Tuning a nanobody against chloroplast ribosomal protein L18

This site posed a problem of mixed chemistry. Leucine and aromatic side chains lay exposed on β-strands, among polar residues and beside a loop carrying serine, asparagine and arginine. A binder had to cover the greasy patch while offering partners to any polar groups it took away from water. The target was the chloroplast ribosomal protein L18 of Micromonas, possibly just one domain of it, and the binder was a 113-residue nanobody. Nothing was measured experimentally: all structures and binding effects were computational predictions.

Target sequence: MSASVKTIGRGEQLHHLLVFFSNRAVYAQVLRKVDSHIVAAASTTEKVLRATLTNLGNEDAAASVGRVVAERSIAAGIHVVHFNRPKGKRFHGKLRTLIDNMRDAGLPLK

Starting nanobody: QVQLVESGGGLVQPGRSLRLSCAASGYSISRYIMAWYRQAPGKQRELVASIFGEDGTDYADSVKGRFTISRDNGKNTVYLQMNSLKPEDTAVYYCNVVQLDYWGQGTQVTVSS

Backbone model:
């Protein structure tokens, strides 16, 4: 997404990150808050991601999913996402890796 | 509002099969990650299987090769086909809409001689 695309106004259209870890899969979805519509998503169940990963549920998988979902979110015009974890909880392992890679790809999380 | 109704549980002998159903109303299940969890007495609830989209299935190692999650979008229903049942599969099985954190009431599966 080019720098010319940005959120205008007060940010009334809020988006939330949902992350789900199954035994051998990582899912990340960016949902529009008002109706839970999926506006961007990535998962290791996609052939493109499966082709580049030897393990679909480890930290490398989480890193790839985080980067891809951020890229897709930015392409859809989303410039920030919210993550609904209790305040003060630490991000661990795969979740931390996924979130760090979203940030590194240029998508802030609040 | 999503409502989830599980059915198909029962008492069966080891080696037999059961098919669990989770009928959803209020939302199309095609938009959501659908999951089956189970909880045995005295144990924590554990993820058994999940499905999203056409090819996005995954399973706990203890059930892989024996259980199959599937869905019928026309009936708005998720299934868990459970083959080669073992006593350690005894549990209450719950259907879950992951994005909405909605849960069914559960259906008891008992595998016993």
């Amino acid at each position: 997404m080019s720098a010319s695309v940005k959120t205008i106004g007060r940010g009334e259209q809020l988006h939330h990150l949902l992350v789900f870890f199954s035994n051998r899969a990582v899912y990340a979805q960016v949902l529009r808050k008002v109706d839970s519509h999926i506006v961007a998503a990535a998962s290791t169940t996609e052939k493109v991601l499966r082709a580049t990963l030897t393990n679909l549920g480890n930290e490398d998988a989480a890193a790839s999913v985080g980067r891809v979902v951020a890229e897709r979110s930015i392409a859809a015009g989303i410039h920030v996402v919210h993550f609904n974890r209790p305040k003060g909880k630490r991000f661990h392992g795969k979740l931390r890796t996924l979130i760090d890679n979203m940030r590194d790809a240029g998508l802030p999380l609040k | 509002q999503v409502q989830l109704v599980e059915s198909g549980g029962g008492l069966v002998q080891p080696g037999r099969s059961l098919r669990l159903s989770c009928a959803a109303s209020g939302y199309s299940i095609s938009r959501y990650i659908m999951a089956w969890y189970r909880q045995a007495p005295g144990k924590q609830r554990e993820l058994v299987a999940s499905i999203f989209g056409e090819d996005g299935t995954d399973y706990a190692d203890s059930v892989k090769g024996r259980f199959t999650i599937s869905r019928d979008n026309g009936k708005n229903t998720v299934y868990l086909q459970m083959n080669s049942l073992k006593p350690e599969d005894t549990a209450v099985y719950y259907c879950n809409v992951v994005q909405l954190d909605y849960w069914g009431q559960g259906t008891q599966v008992t595998v016993s001689s």

Residues are numbered sequentially along each chain, without an antibody numbering scheme. In the starting model, the binder's I33, L47, S50 and V98 gathered around target F20, while I33 and F52 lay against target Y27. Binder D58, Y59 and D61 engaged the target's S22–R24 loop, and Q99 in CDR3 reached target L18, Q29 and L31. At each step, a script made substitutions in the best design so far, which I call the parent.

Step 1. G56D, in CDR2, seemed to help predicted binding. The glycine had only grazed target Y27 and T45, whereas the aspartate packed against both and hydrogen-bonded to them. A short carboxylate is a natural acceptor for tyrosine and threonine hydroxyls, which probably explained the gain, even though binder D61 lost its salt bridge to target R24. This variant became the parent.

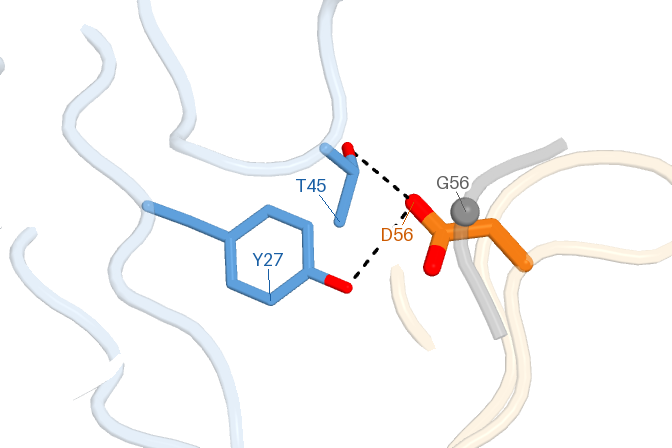
G56D beside target Y27 and T45, with the old side chain in gray, the new one in orange and target residues in blue, as in all the close-ups. These views use one predicted model apiece and draw its polar contacts as dashes; a bond that most other predictions lack is treated as absent in the text.

Step 2. With V98I, in CDR3, predicted affinity was far lower than the parent's. The valine had rested on target F20, and the isoleucine variant could not be placed reliably on the target. Isoleucine keeps the branching and hydrophobicity of valine and adds just one carbon, so my inference is that there was little spare room here. The parent was kept.

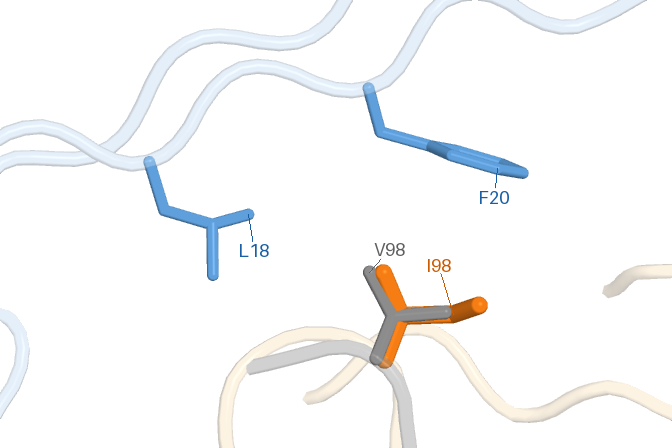
V98I with target L18 and F20.

Step 3. The variant combining Y32W in CDR1, S50A in CDR2 and L100P in CDR3 was expected to associate less readily than the parent. Binder Y32 and L100 had only brushed target S36, while S50 had packed against target F20. No dependable pose emerged. A larger ring, a missing hydroxyl or a proline-constrained loop could each have been responsible, and none was carried forward.

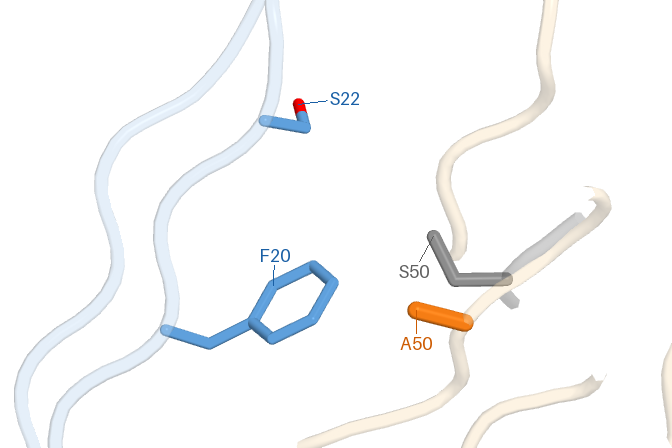
S50A with target F20 and S22.

Step 4. As for D56Y, modelled binding suffered. The tyrosine still lay against target T45, but the aspartate's hydrogen bonds to target Y27 and T45 disappeared, along with its packing on Y27. The long aromatic side chain presumably could not put its hydroxyl where the compact carboxylate had been. Aspartate stayed.

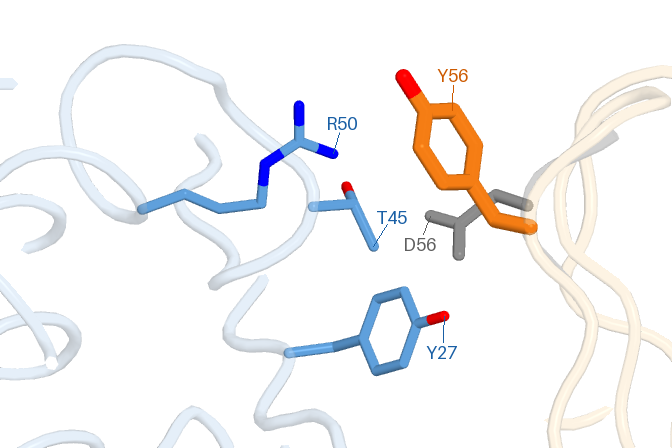
D56Y with target Y27, T45 and R50.

Step 5. Q99N, in CDR3, appeared to hurt predicted binding. Glutamine had spanned target L18, Q29 and L31 and hydrogen-bonded to Q29. Asparagine, one methylene shorter, kept only the L18 packing and bonded to the backbone of target V19 instead. Binder Y32 picked up a hydrogen bond to the target's S36 backbone and packing on I38, but this evidently did not compensate. The amide's reach seemed to matter, and glutamine was retained.

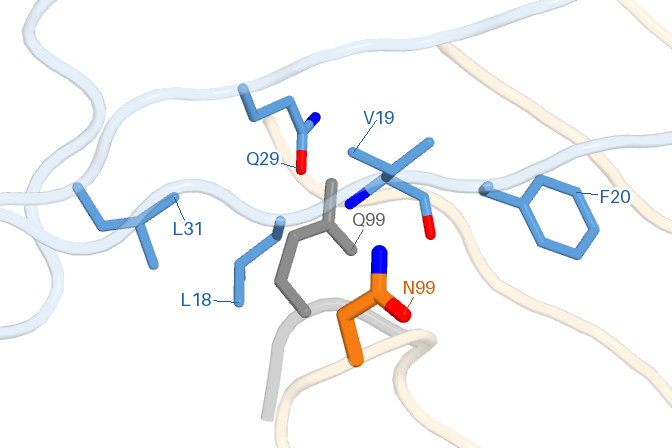
Q99N with target L18, V19, F20, Q29 and L31.

Step 6. For the CDR1 substitutions Y27L, R31K and Y32A together, computed affinity was lower than the parent's. The binder's own Y27 had made no steady target contact, its R31 had skimmed target H37 and I38, and its Y32 had skimmed S36. The variant had no trustworthy pose, and such light contacts did not explain the decline. Removing the aromatic rings may have altered the loop's shape. The set was dropped.

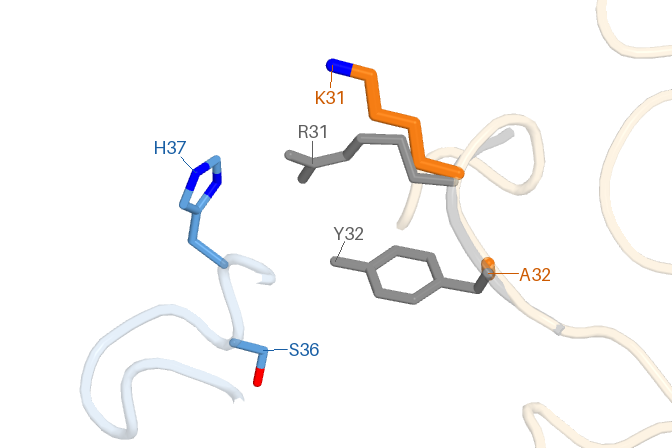
R31K and Y32A laid onto the parent's pose, with target S36 and H37.

Step 7. The CDR2 variant Y59T was predicted to associate less readily than the parent. Both tyrosine and threonine hydrogen-bonded to target N23 through their backbone, so the contacts did not account for the difference. The ring may have supported the nanobody's own structure, and it stayed in place.

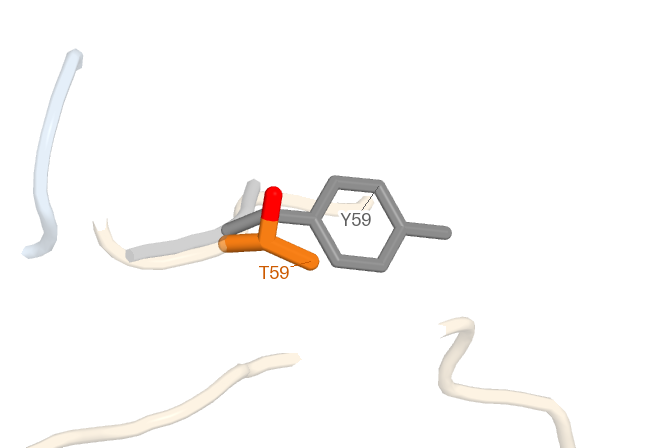
Y59T, with no target residue close enough to be drawn.

Step 8. In the case of S50L, computed binding suffered badly. The small serine had sat against target F20, and the leucine variant yielded no credible complex. Leucine beside phenylalanine is usually good chemistry, but only if it fits. With binder I33, L47 and V98 already around that ring, crowding was a likely cause. Serine remained.

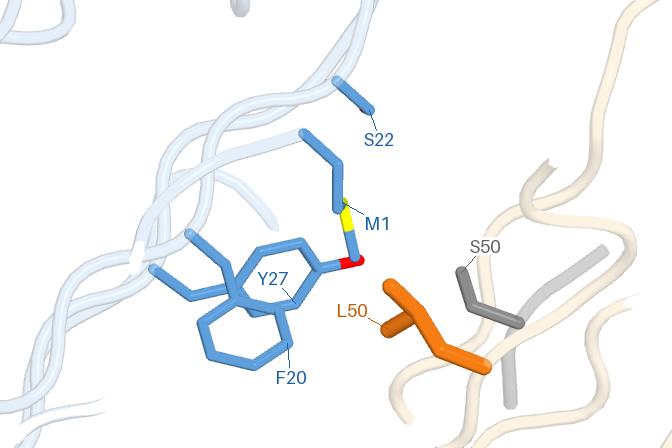
S50L with target M1, F20, S22 and Y27.

Step 9. Y32N, D56Q and Y59P together seemed to hurt predicted binding severely, and the pose became uncertain. Glutamine replaced the carboxylate that had bonded to target Y27 and T45, and asparagine replaced a ring that had only grazed target S36. Proline has no backbone NH and restricts the chain, a plausible liability where the binder's backbone had bonded to target N23. These effects could not be separated, and the parent stood.

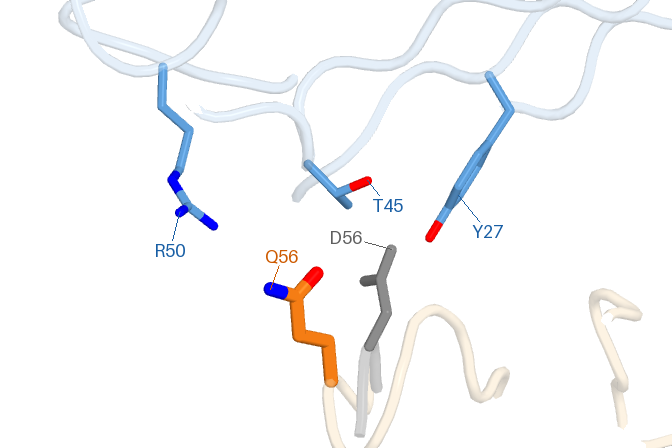
D56Q with target Y27, T45 and R50.

Step 10. With Q99E, modelled affinity fell far below the parent's, and no reliable pose was found. Glutamate has nearly the shape of glutamine, but it is charged and its side chain cannot donate a hydrogen bond. Burying that charge between target L18 and L31, with neutral Q29 as its partner, would probably be costly. Together with step 5, this suggested a need for both length and neutrality, and Q99 was kept.

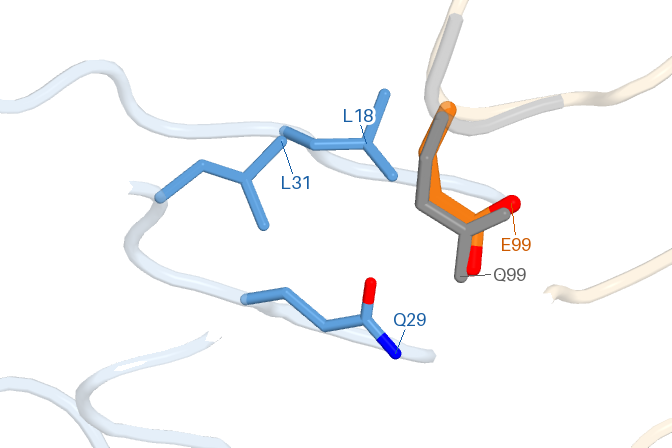
Q99E laid onto the parent's pose, with target L18, Q29 and L31.

Step 11. A variant with S50Y, D56R and D58S, all in CDR2, was expected to associate far less readily than the parent. It put a large ring where serine had met target F20 and reversed the charge facing target Y27 and T45. It also removed the aspartate that had hydrogen-bonded to the target's S22 and to the backbone of N23 and R24. With no convincing pose, no single cause could be assigned, and all were discarded.

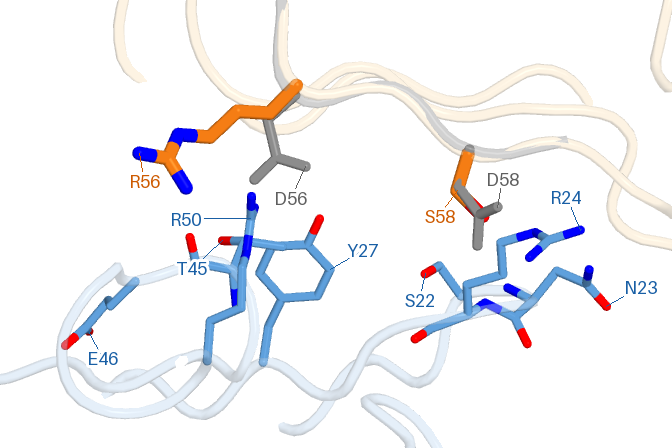
D56R and D58S laid onto the parent's pose, with target S22, N23, R24, Y27, T45, E46 and R50.

Step 12. When Y32K in CDR1 was combined with F52M and D56G in CDR2, predicted binding improved greatly. Lysine packed against target S36 and I38, where tyrosine had barely reached S36. Methionine kept the phenylalanine's contact with target Y27 and extended to Q29, A42 and S43, perhaps because a flexible chain could follow the sheet more closely than a rigid ring. The restored glycine gave up the aspartate's side-chain contacts but bonded to target Y27 through its backbone. Elsewhere, binder R31 gained a backbone hydrogen bond to target Q29 and I33 gained packing on target L18 and Q29, while Y59 lost its bond to target N23. The interface seemed to have resettled, and no one substitution could claim the credit. This variant became the parent.

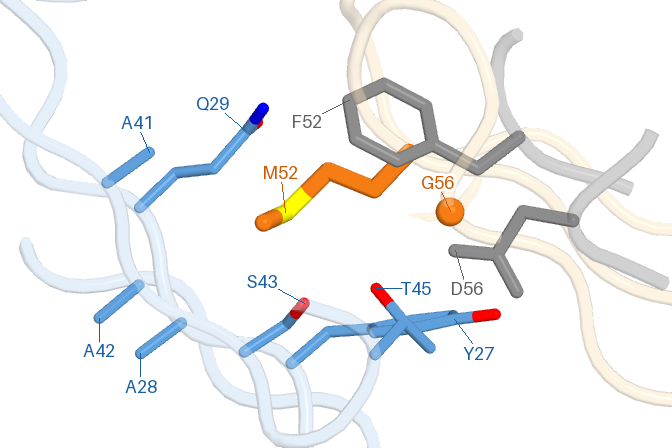
F52M and D56G with target Y27, A28, Q29, A41, A42, S43 and T45.

Step 13. S50G, D58F and Y59Q, in CDR2, appeared to damage predicted binding heavily. In the new parent, S50 packed on target F20 and Y27 and hydrogen-bonded to Y27. D58 bonded to target S22 and the backbone of N23, R24 and A25, while Y59 only brushed N23. The variant could not be placed with confidence. Neither glycine nor phenylalanine could supply those side-chain hydrogen bonds, a plausible but unisolated cause. The parent was unchanged.

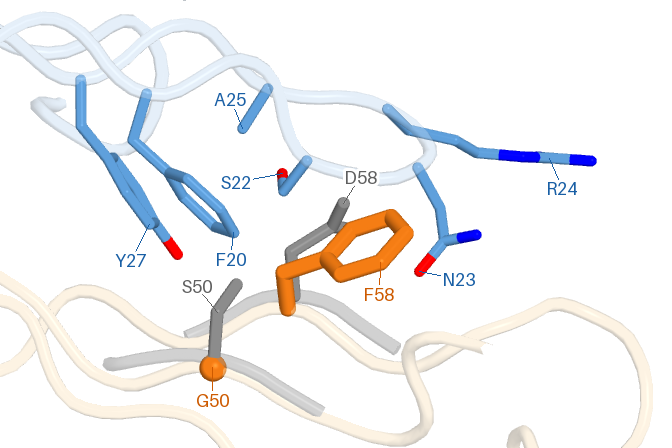
D58F and S50G laid onto the parent's pose, with target F20, S22, N23, R24, A25 and Y27.

Step 14. With R31H, in CDR1, computed affinity was similar to the parent's. Both residues hydrogen-bonded to target Q29 through their backbone, so the side chain apparently contributed little. Arginine was kept.

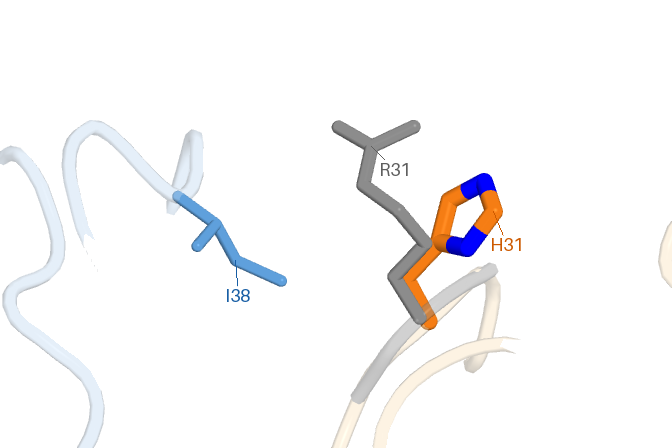
R31H with target I38.

Step 15. The variant carrying I33L in CDR1 with I51Y and D58I in CDR2 was predicted to associate far less readily than the parent. Binder I33 had nestled among target L18, F20, Y27 and Q29, whereas I51 had hardly touched Y27. No dependable pose was obtained. Leucine's different branching or tyrosine's bulk may have spoiled the fit, and isoleucine could not replace the hydrogen bonds from D58 to the target loop. None was adopted.

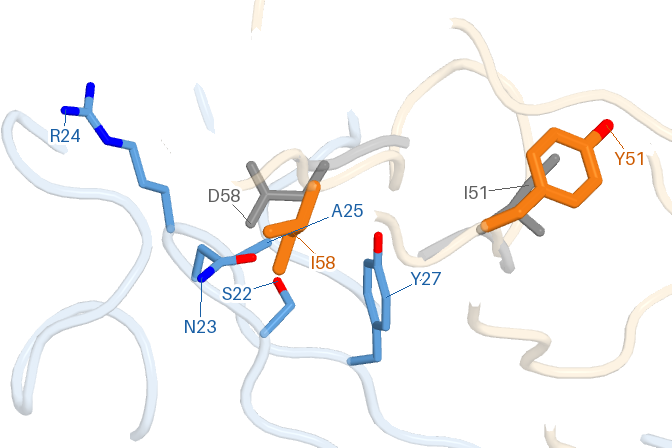
D58I and I51Y laid onto the parent's pose, with target S22, N23, R24, A25 and Y27.

Step 16. As for G56S, D58S and Y59V, in CDR2, modelled binding suffered greatly. Binder S56 kept the backbone bond to target Y27 and added hydrogen bonds to S43 and T45. However, S58 merely grazed target S22, R24, A25 and Y27, leaving the aspartate's network unmade. V59 brushed target R24 rather than N23, and binder K32 lost its packing on target S36. The missing carboxylate was the likeliest cause, although it was not tested alone. The parent was retained.

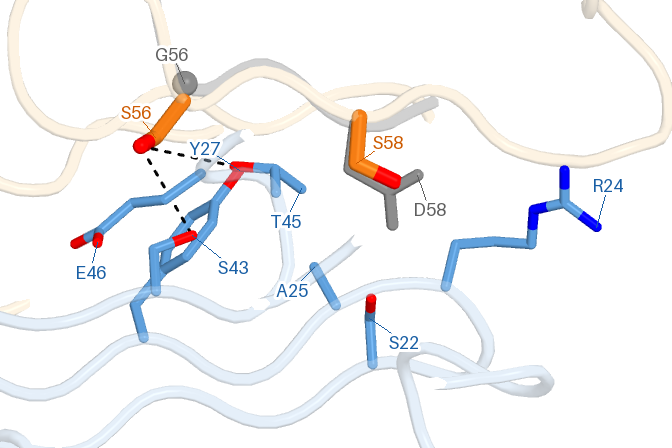
D58S and G56S with target S22, R24, A25, Y27, S43, T45 and E46.

The best design overall came from step 12. It differed from the start only by Y32K and F52M, since position 56 had returned to glycine. Its predicted binding was far better than the start's, and its interface was modelled with confidence.

Final nanobody: QVQLVESGGGLVQPGRSLRLSCAASGYSISRKIMAWYRQAPGKQRELVASIMGEDGTDYADSVKGRFTISRDNGKNTVYLQMNSLKPEDTAVYYCNVVQLDYWGQGTQVTVSS

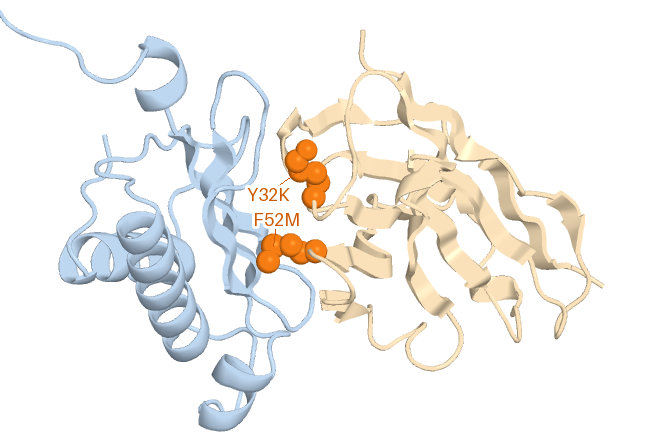
The whole final complex, with the target in pale blue, the binder in pale orange and the side chains that differ from the start as orange spheres.

The predictions favored a close fit over target L18, F20 and Y27, made by the binder's I33, L47, a small polar S50 and V98. Flexible M52 and K32, successful as part of one combined change, extended that cover toward target S43 and I38. At position 99 the models preferred neutral glutamine, which in the final complex lay on target L18 and L31 and bonded to S36. Position 56 depended on context: aspartate helped in the starting design, but the best design had glycine. Position 31 tolerated histidine.

At the target's S22–A25 loop, the predictions favored aspartate at binder position 58, supported by the A60 backbone bond to target N23 and the D61 salt bridge to target R24. Every variant lacking D58 fared far worse, though each carried other substitutions too. The models argued against extra bulk at binder positions 50 and 98, tyrosine at 56, threonine at 59, and a shorter or negatively charged side chain at 99.